The binder covers a mostly loop-built surface of a Rieske domain-containing protein from Bradyrhizobium, where hydrophobic side chains lie among histidines and charged groups.

Target sequence: MTTTTTSWKHLCAAAKLREGEPLGFTVDELRIGLYKIDDEIFATDDVCPHAFALLSTGFIEGHVVECPLHGAMFDVRNGECHAGDYDDIRVFPVEVRDGEVYVNIDGAAAA

Starting binder, 72 residues: GLSPAELARMEAFKRRLEKEQPEVMAEAKKIDFSKFKSAKEAVEAFKKKYGKEFSFEEIVNVVALLFHMAHQ

Structure prediction before any mutation:
Amino acid sequence: MTTTTTSWKHLCAAAKLREGEPLGFTVDELRIGLYKIDDEIFATDDVCPHAFALLSTGFIEGHVVECPLHGAMFDVRNGECHAGDYDDIRVFPVEVRDGEVYVNIDGAAAA
Amino acid sequence: GLSPAELARMEAFKRRLEKEQPEVMAEAKKIDFSKFKSAKEAVEAFKKKYGKEFSFEEIVNVVALLFHMAHQ
């Protein structure tokens, strides 16, 4: 972790997350989607880069989220767009500390 | 343009949002979204006008939907 500790932001208690039920959060004007899949937690951009709808309000199958408006699909593990020629979404590092979920807003990566 | 399947998906999403966000939908329907060049621009403009009444997460799906419908 070469960035400052201020780049880690608290989102929620880990116990609030349920398998396959994403949650959305606003952190500093950044909208983040949080996913629990097979006991792993993933964090991505929540705003679909094509439709500008919220991915966390869409549909989940495996590690793929489908935008509810136009059906663009993204892998939450790496941010890759699977349908069409749209931009990939960013993924963010996640840590669970004492039962609480934190996201690193400076650590974003895209596929 | 959108395919018939994509249009049907948008209509289903509209019905869902009318149920989930009826107040935002009512206010957003008063606006001509065809004048914006992107959904992002439309959402930002609506938030500047209504951000005191509605949060970003309440706004974004409704405005993005209506923007895309206006550009069909």

Binder helix 1 lies against the target's P68, L69 and H70, helix 3 meets target F52, and helix 4 runs from target R31 past L54 to A51. All structures are computed, and every verdict on binding comes from calculation rather than measurement. Each step mutates the running best, initially the starting binder.

## Step 1: F56L+E57Q

In helix 4, F56 and E57 both rest against target R31, E57 through a salt bridge. Is the F56L+E57Q variant predicted to bind more tightly than the running best?

Result: No, less tightly. Both new side chains only graze R31, and the salt bridge is gone. Either mutation could be responsible.

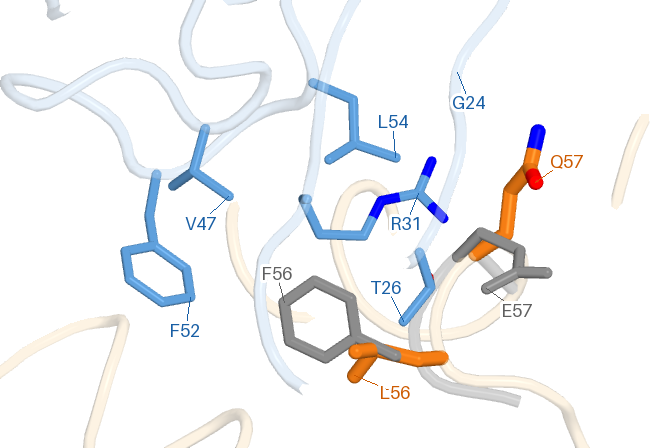
F56L+E57Q near target R31 and L54, with old side chains gray, new ones orange and target residues blue. Only one of the repeated predictions is pictured each time, with dashes for its possible hydrogen bonds; the description keeps to bonds found in a majority of the models.

## Step 2: A64S

A64, in helix 4, touches target F52. Does A64S make the binder stickier in the model?

Result: Yes, stickier, and A64S is carried forward. Serine hydrogen-bonds to the F52 backbone, probably supplying a polar anchor with little added bulk.

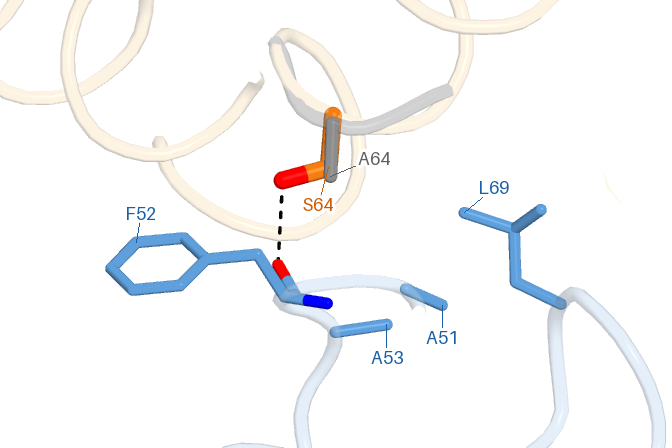
A64S beside target A51, F52 and A53.

## Step 3: M10F+N61T

M10, in helix 1, lies on target L69 and H70. N61, in helix 4, hydrogen-bonds to target T57 and the backbone of L54. Would M10F+N61T be expected to bind less well?

Result: Yes, far less well. No reliable bound arrangement emerges. Threonine may be too short for asparagine's bonds, or phenylalanine too rigid for methionine's place.

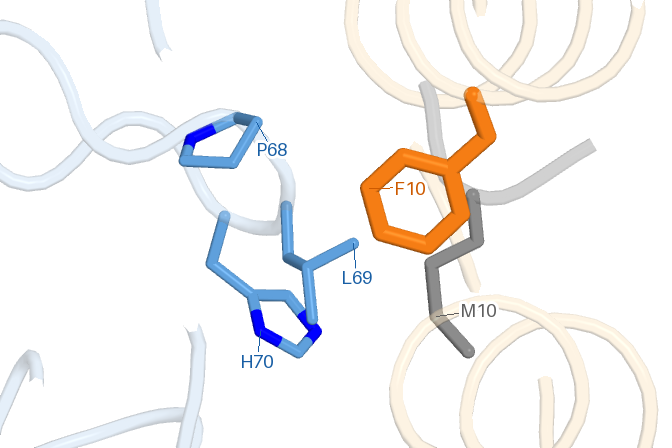
M10F with target P68, L69 and H70.

## Step 4: R16Q+L65A

R16, in helix 1, hydrogen-bonds to the backbone of target T57, while L65, in helix 4, contacts target L69. Is R16Q+L65A a predicted gain, loss or neutral change?

Result: Loss. Q16 makes no lasting contact, A65 only brushes L69, and binder H68 loses that leucine too. Both replacements seem too short.

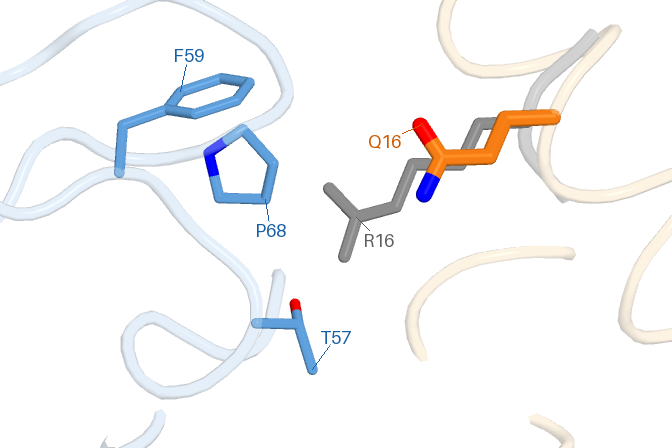
R16Q near target T57, F59 and P68.

## Step 5: M10Y+K40V

M10 covers target L69 and H70, and K40, in helix 3, leans on target F52. Does the M10Y+K40V variant bind more tightly in the model?

Result: No, less tightly. Both positions keep their partners, and Y10 even adds a hydrogen bond to H70, so the contacts leave this unexplained.

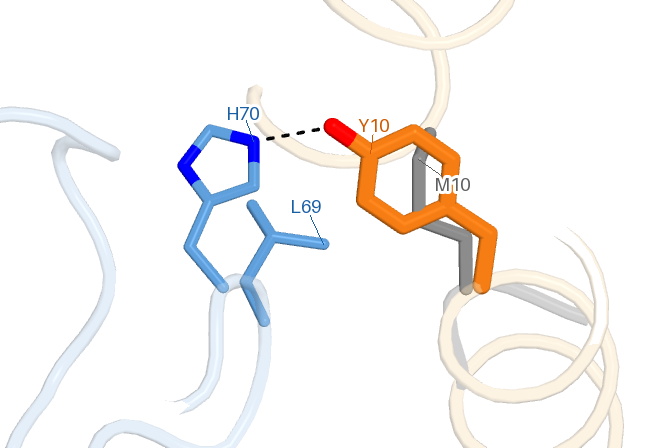
M10Y against target L69 and H70.

## Step 6: M10F+F13Y

M10 and F13, a helical turn apart, share target L69, with M10 also touching H70 and F13 touching P68. Is M10F+F13Y predicted to make the binder stickier?

Result: No, much less sticky. Y13 keeps its partners, but F10 loses H70. Binder R9 slips off target L69 and G71, and binder A39 off target F52, suggesting that the larger side chains shift the fit.

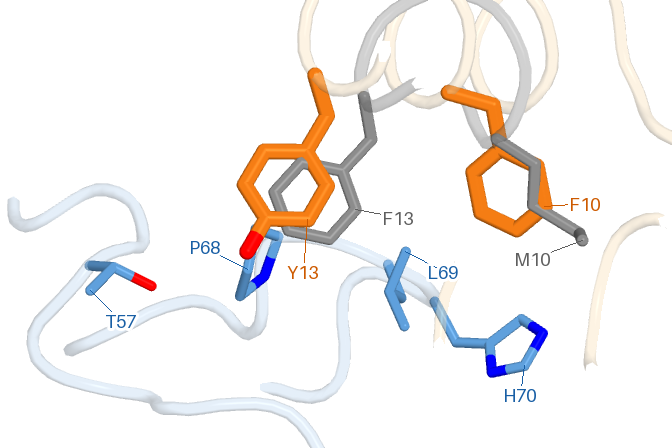
M10F+F13Y with target P68, L69 and H70.

## Step 7: R16M

R16 reaches the backbone of target T57. Would R16M be expected to bind less well than the running best?

Result: Yes, less well. Methionine cannot donate that hydrogen bond and finds no stable contact. As glutamine also lost the bond, the position probably needs both reach and a donor.

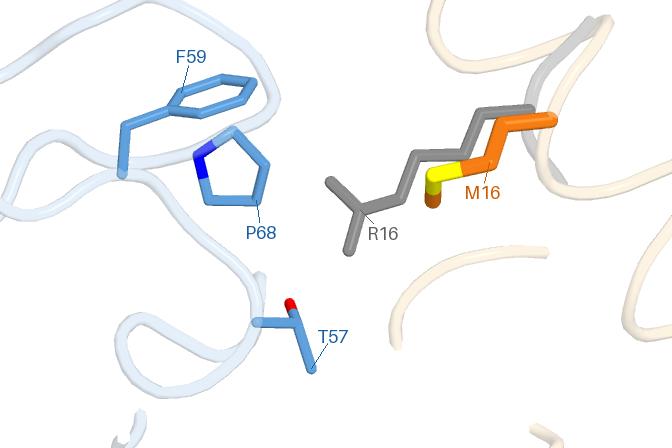
R16M near target T57, F59 and P68.

## Step 8: F13W+A39F

F13 sits on target P68 and L69, and A39, in helix 3, on target F52. Label F13W+A39F as a predicted gain, loss or neutral change.

Result: Loss, and a large one. The model cannot place the binder with confidence. Crowding is plausible, though either enlarged side chain could cause it.

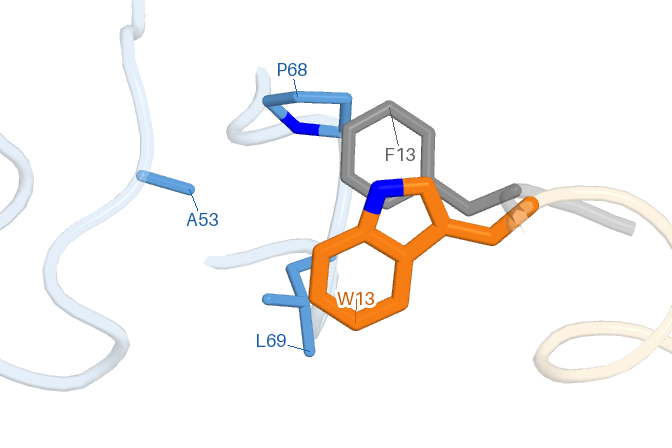
F13W near target A53, P68 and L69, with the variant laid onto the earlier design's pose.

## Step 9: V43R

V43, in helix 3, presses against target F52. Is the V43R variant predicted to bind more tightly?

Result: No, far less tightly, with no dependable bound structure. A charged side chain probably suits this snug hydrophobic contact poorly.

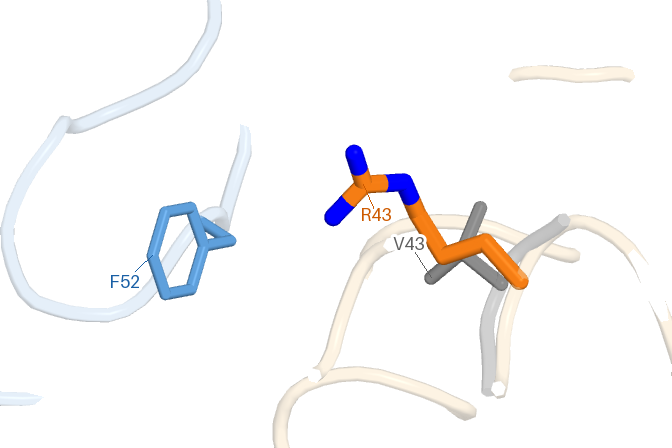
V43R beside target F52.

## Step 10: A39Q+F56W

A39 touches target F52, and in the running best F56 covers target R31 and V47. Does A39Q+F56W make the modelled binder stickier?

Result: No, much less sticky. Q39 keeps F52 and hydrogen-bonds to the backbone of target H50, while W56 trades V47 for L54. Extra bulk at either site may outweigh the new contacts.

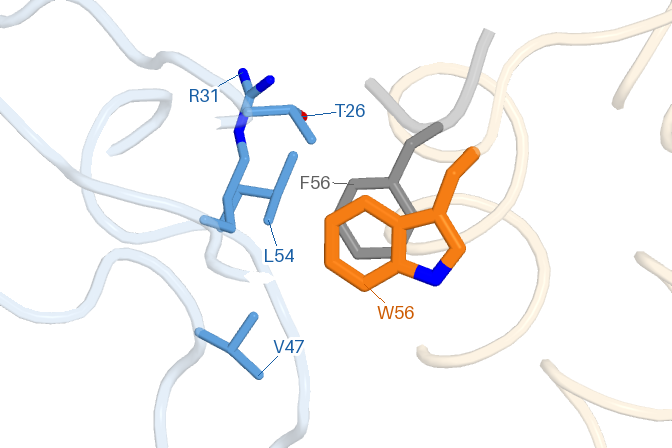
F56W among target R31, V47 and L54.

## Step 11: L65F

L65 rests on target L69. Would L65F be expected to bind less well?

Result: No, about as well, and leucine stays. F65 still meets L69, although binder R9 no longer does. Either large hydrophobic side chain appears to serve here.

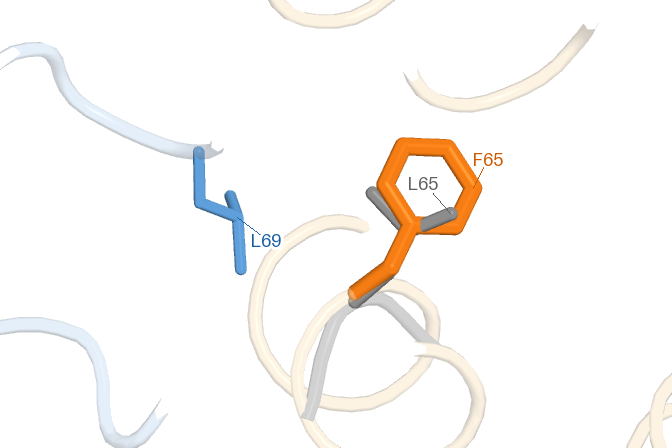
L65F against target L69.

## Step 12: V43D+E57L

V43 contacts target F52, and E57 pairs with target R31. Is V43D+E57L a computed gain, loss or neutral change?

Result: A large loss. D43 still touches F52, L57 forms no salt bridge, and binder K47 now lies near the like-charged R31. Charge at position 43 is a likely culprit, as with V43R, but E57L may contribute.

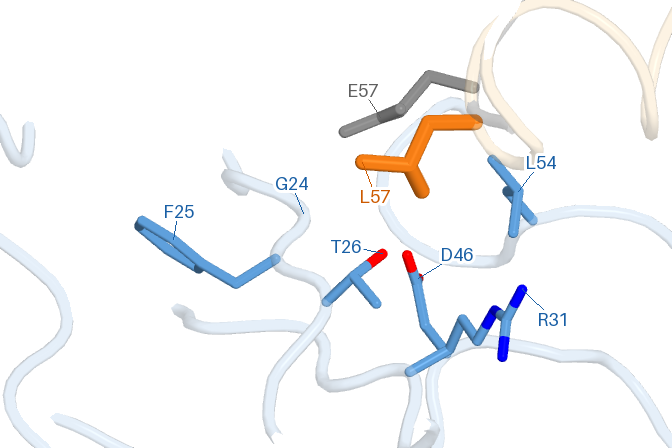
E57L near target G24, R31 and L54.

## Step 13: F56L

F56 spans target R31 and V47. Is the variant with F56L alone predicted to bind more tightly?

Result: No, less tightly. Leucine keeps R31 but loses V47, so phenylalanine's flat ring seems to fill this site better. This mutation could account for the outcome of step 1.

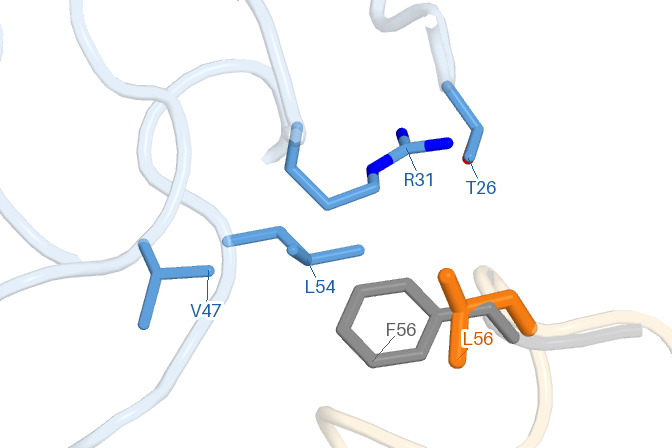
F56L with target R31, V47 and L54.

## Step 14: K29E+E57R

K29, in helix 2, has no regular target partner, while E57 forms its salt bridge with target R31. Is K29E+E57R expected to make the binder stickier?

Result: Yes, stickier, and both mutations are kept. R57 forms a salt bridge with target D46, hydrogen-bonds to S56 and lies against G24 and L54. These contacts probably more than repay the lost bridge, something glutamine and leucine did not offer. E29 stays clear of the target, but its share is untested.

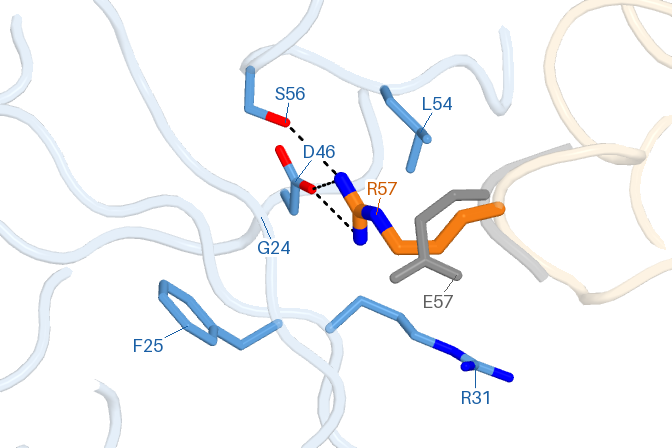
E57R among target G24, R31, D46, L54 and S56.

## Step 15: F13Y

F13 covers target P68 and L69. Would F13Y alone bind less well in the model?

Result: Yes, less well. Y13 keeps both partners, but binder R16 loses its bond to target T57, and binder R9 and N61 lose some packing. The added hydroxyl may nudge the binder out of position.

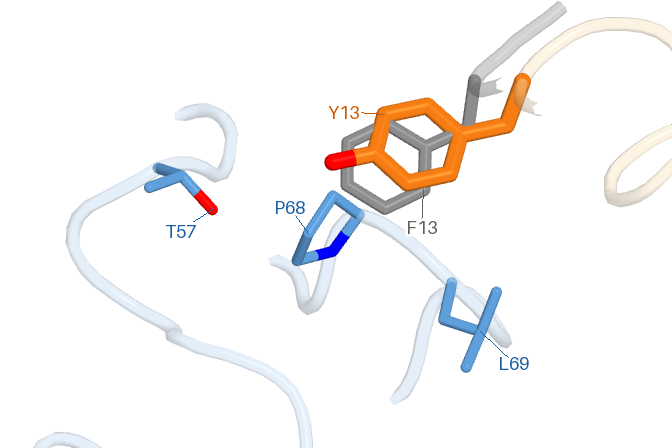
F13Y near target T57, P68 and L69.

## Step 16: E6M+E11A

In helix 1, E6 grazes target H70, and E11 has no consistent target contact. Label E6M+E11A as a predicted gain, loss or neutral change.

Result: Gain, and both mutations are kept. M6 settles against H70, plausibly because its flexible, nonpolar chain suits the ring. A11 makes no lasting contact but might stabilize the helix. Neither was tested alone.

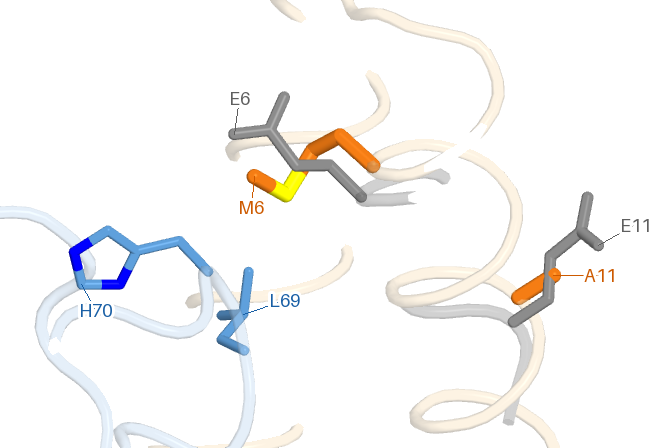
E6M+E11A with target L69 and H70.

## What the target favors

The best design carries E6M+E11A+K29E+E57R+A64S. It has a confidently modelled interface and is predicted to bind far better than the starting binder.

Final sequence: GLSPAMLARMAAFKRRLEKEQPEVMAEAEKIDFSKFKSAKEAVEAFKKKYGKEFSFREIVNVVSLLFHMAHQ

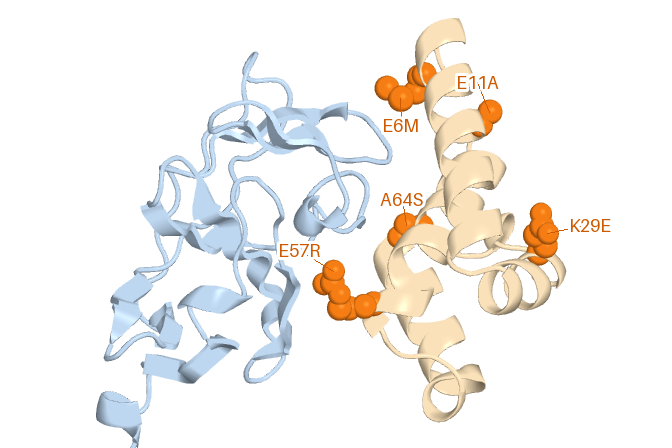
The whole final complex, with the target pale blue, the binder pale orange and side chains that differ from the start as orange spheres.

The predictions favor close nonpolar packing on two target patches. Around target F52 and L54, the binder uses compact A39, V43 and V60, with F56 extending to target V47 and R31. Over target P68, L69 and H70, it uses M6, M10, F13 and leucine or phenylalanine at 65.

Favored polar side chains have definite partners. Binder R16 and N61 bond to target T57, S64 to the backbone of target F52, and R57 to target D46 and S56. Binder R9 pairs with target E66 and binder H68 bonds to the backbone of target A51, though neither was varied.

The predictions argue against charge at binder position 43, tyrosine at 13, leucine at 56 and losing arginine at 16. Aromatics at 10, larger residues at 39, tryptophan at 13 or 56, threonine at 61 and alanine at 65 are also suspect, but were tried only alongside other mutations.